The target was the bacterial antitoxin HicB: MENLDRYTYREEWSEEDGVYIARCLEFPSLSAHGTSPEAALAELRGIVAIIVADLSANGEAIPEPLGLRQYSGRLVLRLPKALHREAAIRAAEEGVSLNQYLLARLA

The starting nanobody, numbered sequentially along its chain, was: DVQLVESGGGLVNPGGSLRLSCAASGRTLKRYTFGWFRQAPGKEREFVVAIGTNGKTVDAVSLEGRFTISRDNAKNTVYLQINSLRPEDTAVYYCASFKFRRRSPSDVLLRNHYWGQGTLVTVSS

Predicted complex (target, then binder):
Amino acid sequence: MENLDRYTYREEWSEEDGVYIARCLEFPSLSAHGTSPEAALAELRGIVAIIVADLSANGEAIPEPLGLRQYSGRLVLRLPKALHREAAIRAAEEGVSLNQYLLARLA
Amino acid sequence: DVQLVESGGGLVNPGGSLRLSCAASGRTLKRYTFGWFRQAPGKEREFVVAIGTNGKTVDAVSLEGRFTISRDNAKNTVYLQINSLRPEDTAVYYCASFKFRRRSPSDVLLRNHYWGQGTLVTVSS
Repeated sequence: MENLDRYTYREEWSEEDGVYIARCLEFPSLSAHGTSPEAALAELRGIVAIIVADLSANGEAIPEPLGLRQYSGRLVLRLPKALHREAAIRAAEEGVSLNQYLLARLA
Repeated sequence: DVQLVESGGGLVNPGGSLRLSCAASGRTLKRYTFGWFRQAPGKEREFVVAIGTNGKTVDAVSLEGRFTISRDNAKNTVYLQINSLRPEDTAVYYCASFKFRRRSPSDVLLRNHYWGQGTLVTVSS
């Protein structure tokens, strides 16, 4: 159960529902709500603890926290051809590589 | 619909033991995972121990094996045995049952869940 504090939690106000909603990225179909961000997060952490306990007790795979995964820094982007062309042209105009141009957009 | 009713809470001395019960009514919960949670004064509710549908158990590592869950499917009842009680174990103890479904390899849904109203355990200091 040590990984429960290492999962990625988010909370936000939901105008539609009139409450705070908490979510955990490693379990995208789970959510909880509360009258404050703290209450929503606390409820969600309880639900996550139960689902991890359920998976463990039944011998099922437990999602690895996103923050603990290994990332090489290398990936393949699949872009629409028009977007690829525009990015290449913009990078050339700025005097940088396509990779450098794209990295500046992610920051 | 399912109702969970905890019992067995009370005042105990440090070093003592206590057994909590969680009776489920409304339907048989053989296919549900059961868990015990607790909430100490001024703190968030925290996980204690759970038992899966196959009878395997998992507990919070910090509790040093002092908490044991068991289930009796014939009585539709889940138990929590608490040994070597300490003042920091003072809390309201909640029984919960959950049924999850895996939608995809990376996505798990909460189908049903039920919580009891809790039972107070007080360990004298």

All structures and outcomes here were computed, so experiments might show different effects on binding.

## Positions 53, 98 and 110

With tyrosine in place of the binder's Thr53, asparagine in place of Phe98 and tyrosine in place of Leu110, the variant ranked far worse than the starting reference. Thr53 in CDR2 had hydrogen-bonded to the target's Asn58, while in CDR3 Phe98 had rested on its Ile50 and Leu110 had grazed its Leu30 and Ile47. The variant could not be placed reliably, so its contacts were unknown.

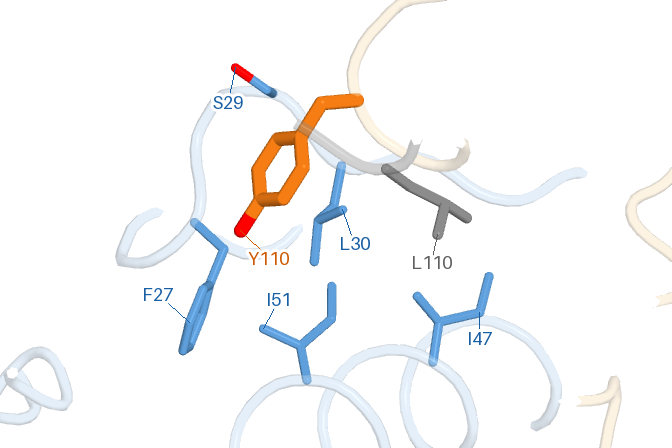
Tyrosine in place of Leu110, with the old side chain gray, the new one orange and target residues, including Leu30 and Ile47, blue. Each close-up shows one of several predicted models, with close polar atoms joined by dashes; the text counts only contacts that most of the models share.

## Positions 54, 102 and 109

Aspartate in place of Asn54, lysine in place of Arg102 and methionine in place of Leu109 left predicted binding about the same. Lysine kept the salt bridge to the target's Glu60 and added one to its Asp54, but hydrogen bonds to the target's Ala57, Ala61 and Ser29 disappeared. Gains and losses may have cancelled, and the reference stayed.

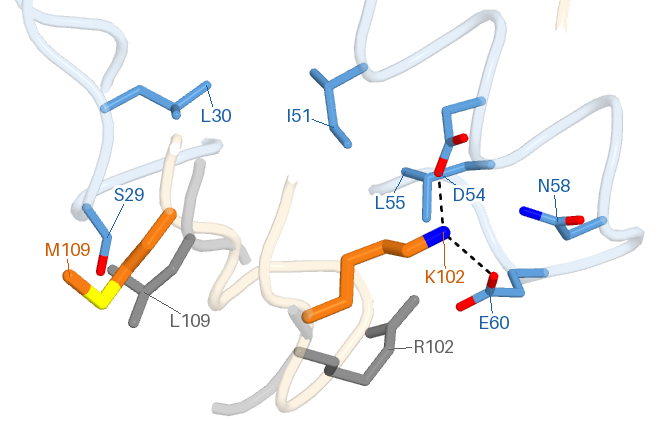
Lysine in place of Arg102 and methionine in place of Leu109, with target Ser29, Leu30, Asp54 and Glu60.

## Positions 56, 100 and 107

Tryptophan in place of Lys56, aspartate in place of Phe100 and glutamine in place of Asp107 were predicted to weaken binding. Phe100 had covered the target's Ile50, Ile51 and Asp54, and Asp107 had hydrogen-bonded to its Ser29. No dependable pose emerged, but a carboxylate at 100 would plausibly suit neither the isoleucines nor the neighboring acid.

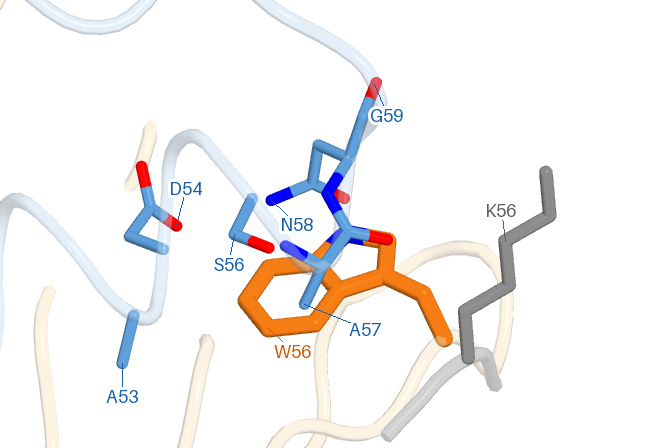
Tryptophan in place of Lys56, laid onto the reference pose near target Ala57 and Asn58.

## Positions 98, 100 and 103

Tyrosine in place of Phe98, leucine in place of Phe100 and tyrosine in place of Arg103 ranked worse. The substitutions altered both rings touching the target's Ile50 and removed the arginine that bonded to its Ser29. With the new pose uncertain, their effects could not be separated.

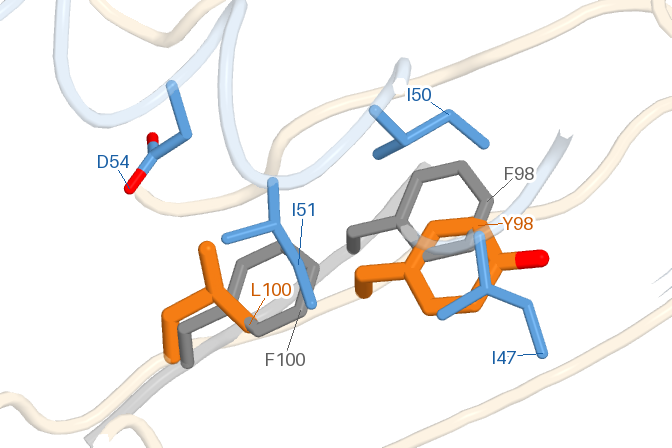
Leucine in place of Phe100 and tyrosine in place of Phe98, with target Ile50, Ile51 and Asp54.

## Positions 51, 52 and 59

The modelled interaction got weaker with leucine in place of Ile51, lysine in place of Gly52 and asparagine in place of Asp59. These CDR2 positions had only brushed the target, at Ala57, Asn58 and Met1. Such faint contacts did not explain the decline, and the variant had no trustworthy pose.

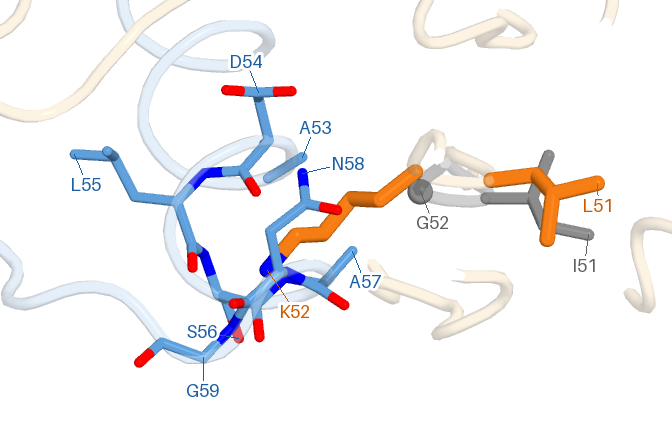
Lysine in place of Gly52 and leucine in place of Ile51, laid onto the reference pose near target Ala57 and Asn58.

## Positions 53, 98 and 106

Leucine in place of Thr53, tyrosine in place of Phe98 and leucine in place of Ser106 were predicted to destabilize the complex. The binding geometry was unresolved. Leucine could not have reproduced threonine's side-chain hydrogen bond to the target's Asn58, and tyrosine may have brought a hydroxyl too near its nonpolar Ile50.

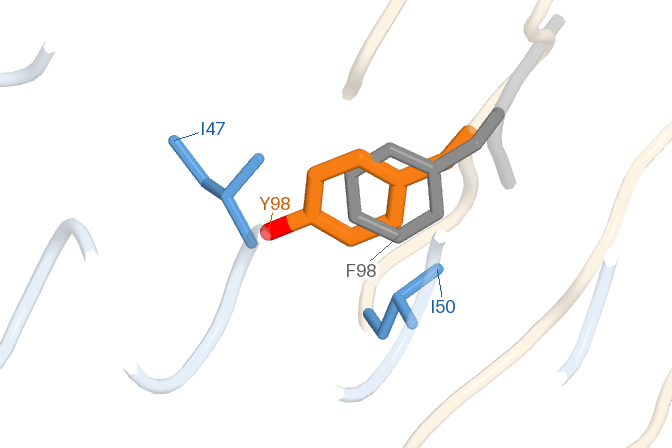
Tyrosine in place of Phe98, with target Ile47 and Ile50.

## Positions 33, 52 and 109

A variant with serine in place of Thr33, leucine in place of Gly52 and valine in place of Leu109 ranked worse. Thr33 in CDR1 had touched and hydrogen-bonded to the target's Asp54, whereas the other positions had made little or no contact. No credible pose showed what had changed.

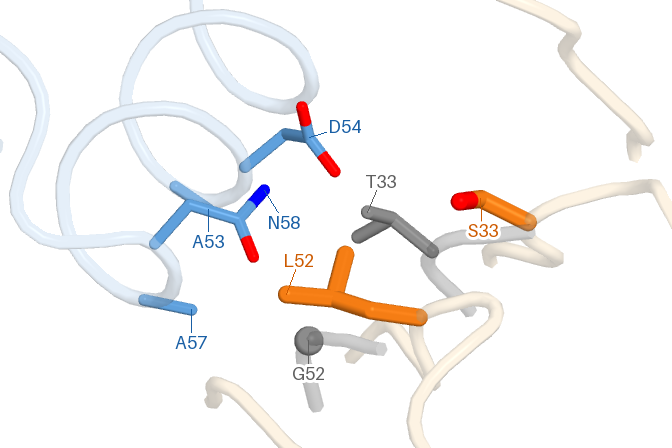
Leucine in place of Gly52 and serine in place of Thr33, with target Ala53, Asp54 and Ala57.

## Position 98

Asparagine in place of Phe98, on its own, was predicted to weaken binding greatly. Although the pose was uncertain, a polar amide was probably a poor partner for the target's Ile50, where the ring had lain. This substitution could also have accounted for the first variant's drop.

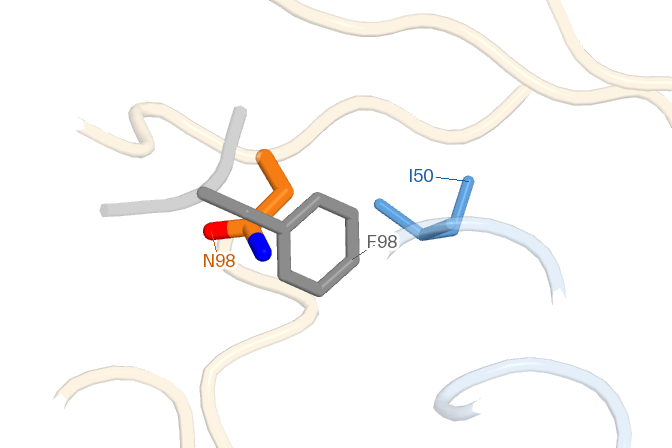
Asparagine in place of Phe98, beside target Ile50.

## Positions 50, 98 and 102

Serine in place of Ala50, tyrosine in place of Phe98 and glutamate in place of Arg102 ranked far worse. Arg102 had formed a salt bridge with the target's Glu60, so reversing its charge may have turned attraction into repulsion. No reliable pose confirmed this, and the other substitutions may have contributed.

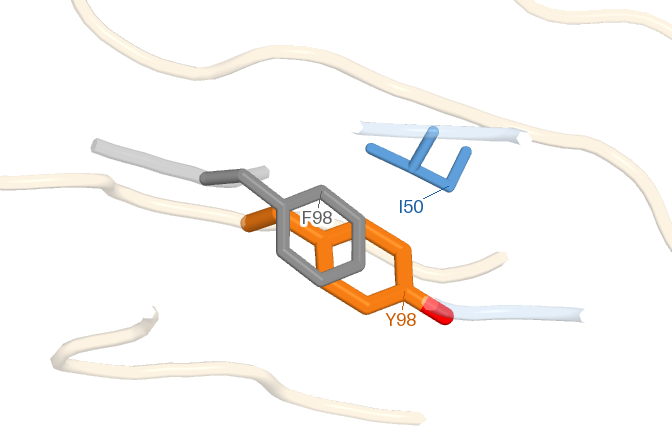
Tyrosine in place of Phe98, beside target Ile50.

## Positions 52, 98 and 108

Methionine in place of Gly52, alanine in place of Phe98 and isoleucine in place of Val108 were predicted to stabilize the complex, and this variant became the reference. Methionine lay along the target helix at Ala53, Asp54 and Ala57, where glycine had offered no side chain. Isoleucine kept valine's contact with the target's Ile51 and also reached its Phe27. Alanine still touched the target's Ile50, suggesting that position 98 needed nonpolar character more than a ring. Together, the added packing apparently outweighed the hydrogen bonds lost by the binder's Thr33 and Thr53.

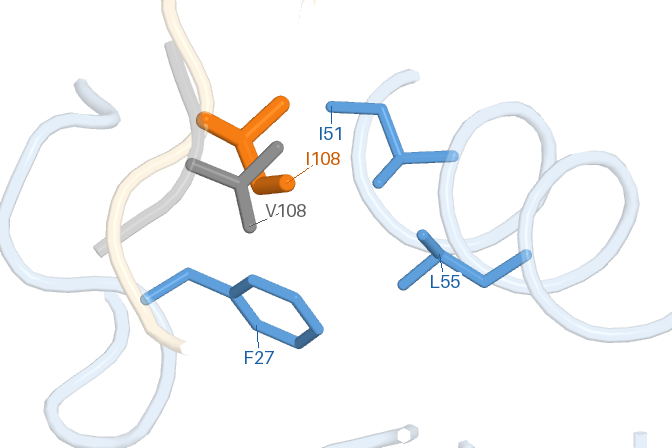
Isoleucine in place of Val108, with target Phe27, Ile51 and Leu55.

## Positions 33, 107 and 110

With valine in place of Thr33, asparagine in place of Asp107 and methionine in place of Leu110, the modelled interaction got much weaker. The original residues had met the target's Ile50, Ser29 and Ile47, respectively. The variant lacked a convincing pose, and the old contacts did not explain why such mild changes cost so much.

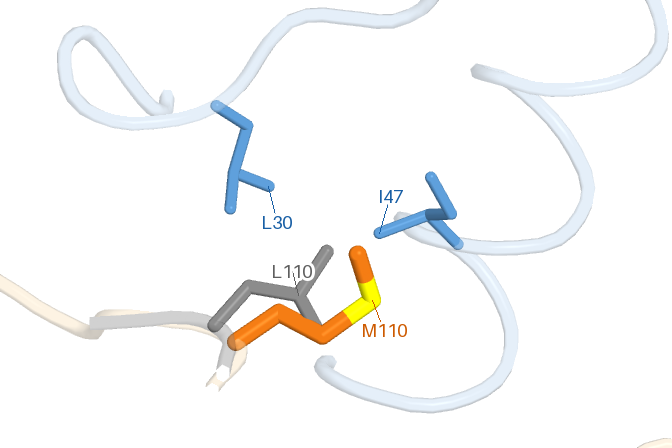
Methionine in place of Leu110, with target Leu30 and Ile47.

## Position 100

Tyrosine in place of Phe100 was predicted to strengthen binding and was carried forward. The ring stayed against the target's Ile51 and Asp54, and the variant gained a hydrogen bond from this residue to that aspartate. Tyrosine likely suited this boundary between nonpolar and acidic surface because it added a hydroxyl without giving up the ring.

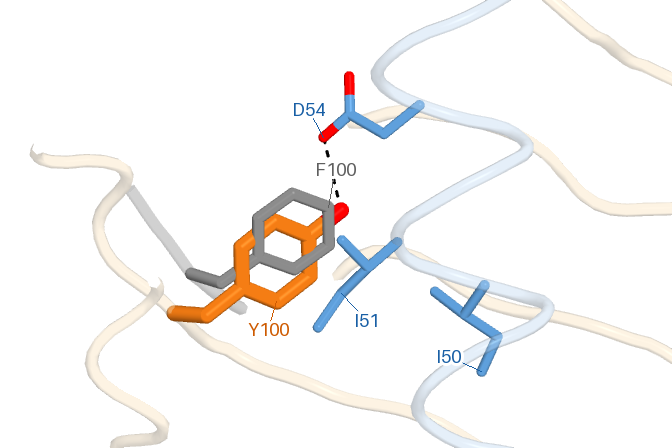
Tyrosine in place of Phe100, with target Ile50, Ile51 and Asp54.

## Positions 28, 110 and 113

Serine in place of Thr28, valine in place of Leu110 and phenylalanine in place of His113 ranked better, giving a new reference. Phenylalanine gave up histidine's hydrogen bond to the target's Glu43 but spread across its Glu43, Gly46 and Ile47; glycine leaves room for a ring to lie close to a helix. Valine retained the contact with the target's Ile47, and position 28 made no lasting contact. The target's Ser29 now bonded to the backbone of the binder's Ile108 instead of Asp107. Broader packing may have helped, though no substitution was tested alone.

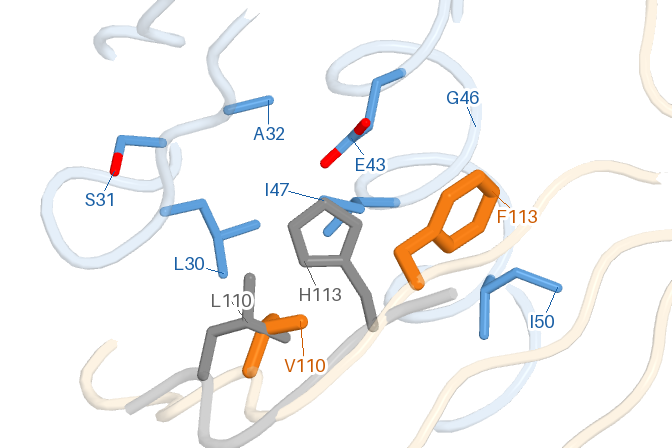
Phenylalanine in place of His113 and valine in place of Leu110, with target Glu43, Gly46 and Ile47.

## Positions 107, 110 and 113

Lysine in place of Asp107, leucine in place of Val110 and valine in place of Phe113 were predicted to destabilize the complex severely. Asp107 had only skimmed the target's Ser29, and leucine at 110 had been tolerated earlier. Losing the ring over the target's Gly46 and Ile47 was therefore a plausible cause, though the pose was too uncertain to tell.

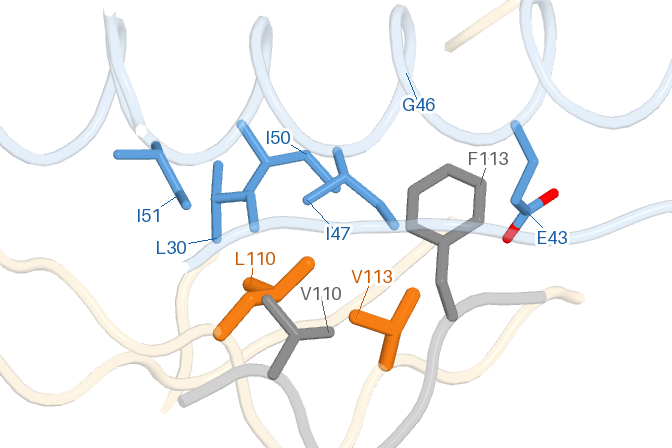
Valine in place of Phe113 and leucine in place of Val110, with target Glu43, Gly46 and Ile47.

## Positions 33, 35 and 100

Aspartate in place of Thr33, histidine in place of Gly35 and phenylalanine in place of Tyr100 ranked far worse. No reliable placement was found. Both CDR1 positions had faced the target's Ile50, where charge or bulk may have been unwelcome, and phenylalanine lacked the hydroxyl for bonding to its Asp54.

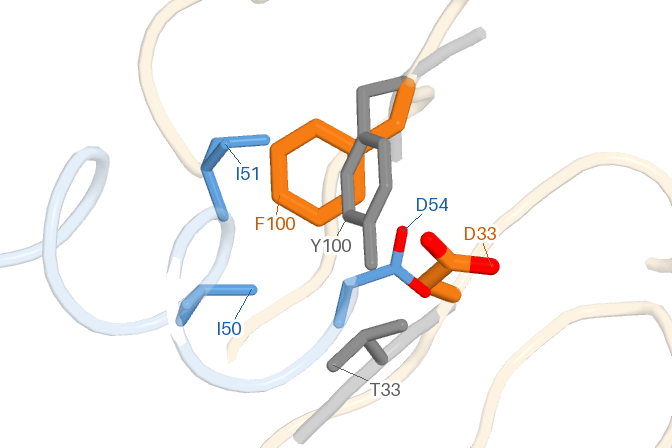
Phenylalanine in place of Tyr100 and aspartate in place of Thr33, with target Ile50, Ile51 and Asp54.

## Position 58

Glycine in place of Val58 made little difference to predicted binding and was not kept. Valine's packing against the target's Met1, Ala53 and Ala57 mostly vanished, but the binder's Asn54 and Lys56 formed hydrogen bonds to the target's Asn58, perhaps compensating.

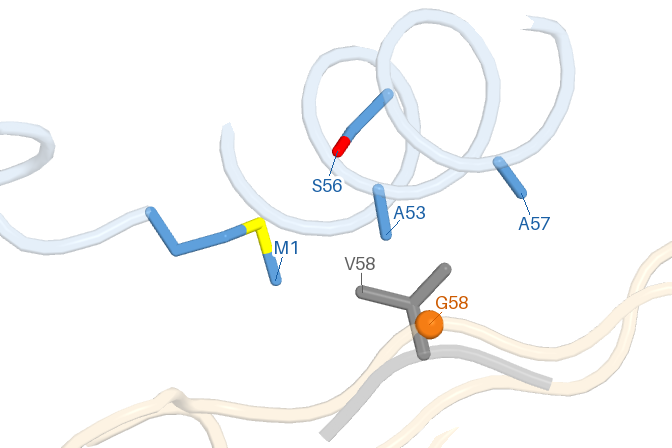
Glycine in place of Val58, with target Met1, Ala53 and Ala57.

## Positions 52, 56 and 102

The modelled interaction became far weaker with asparagine in place of Met52, phenylalanine in place of Lys56 and tyrosine in place of Arg102. Asparagine bonded to the target's Asn58 but lost its Ala53, and phenylalanine lost lysine's hydrogen bond to the backbone of target Ala57. Tyrosine still touched the target's Leu55 but could not form the salt bridges to its Asp54 and Glu60, probably a costly loss.

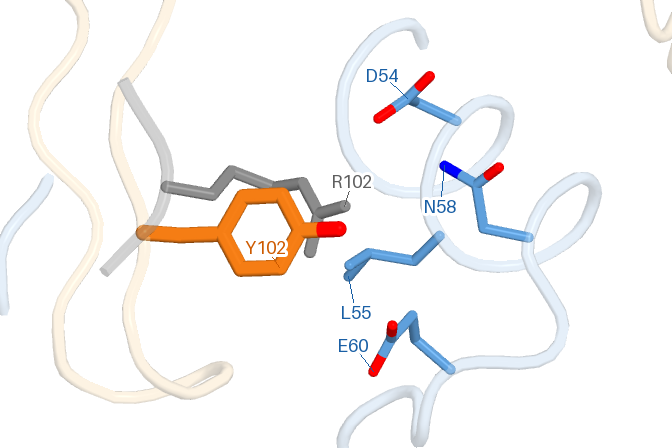
Tyrosine in place of Arg102, with target Asp54, Leu55 and Glu60.

## What the predictions favored

The best design carried Ser28, Met52, Ala98, Tyr100, Ile108, Val110 and Phe113. It ranked far better than the start, with a moderately confident predicted interface.

Its sequence was: DVQLVESGGGLVNPGGSLRLSCAASGRSLKRYTFGWFRQAPGKEREFVVAIMTNGKTVDAVSLEGRFTISRDNAKNTVYLQINSLRPEDTAVYYCASAKYRRRSPSDILVRNFYWGQGTLVTVSS

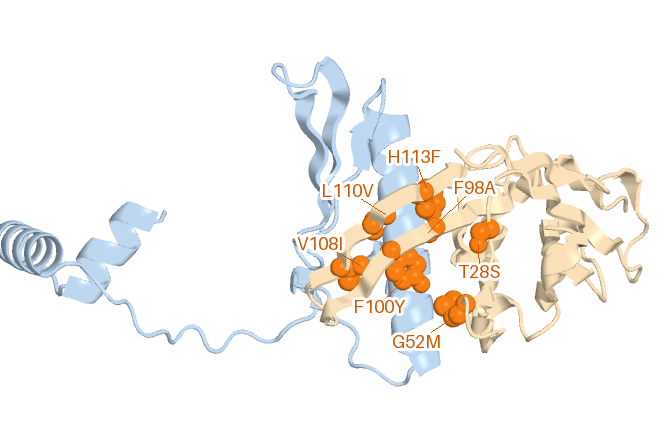
The whole final complex, with the target pale blue, the binder pale orange and side chains that differ from the start as orange spheres.

The predictions favored nonpolar cover along the target helix from Gly46 to Ala57. The binder supplied it through framework Phe37, Phe47 and Trp115, with Met52 in CDR2 and Ile108, Val110 and Phe113 in CDR3. Those four loop residues arrived in combinations, so their individual worth remained uncertain, and leucine at 52 had appeared in a variant that ranked worse.

At the target's acidic Asp54 and Glu60, the predictions favored a hydrogen-bonding ring at binder position 100, the only gain traced to a single substitution, and a positive charge at 102. The clearest thing to avoid was a polar amide at 98, facing the target's Ile50. Less direct evidence argued against acids at binder positions 33, 100 and 102, and against losing the rings at 100 and 113.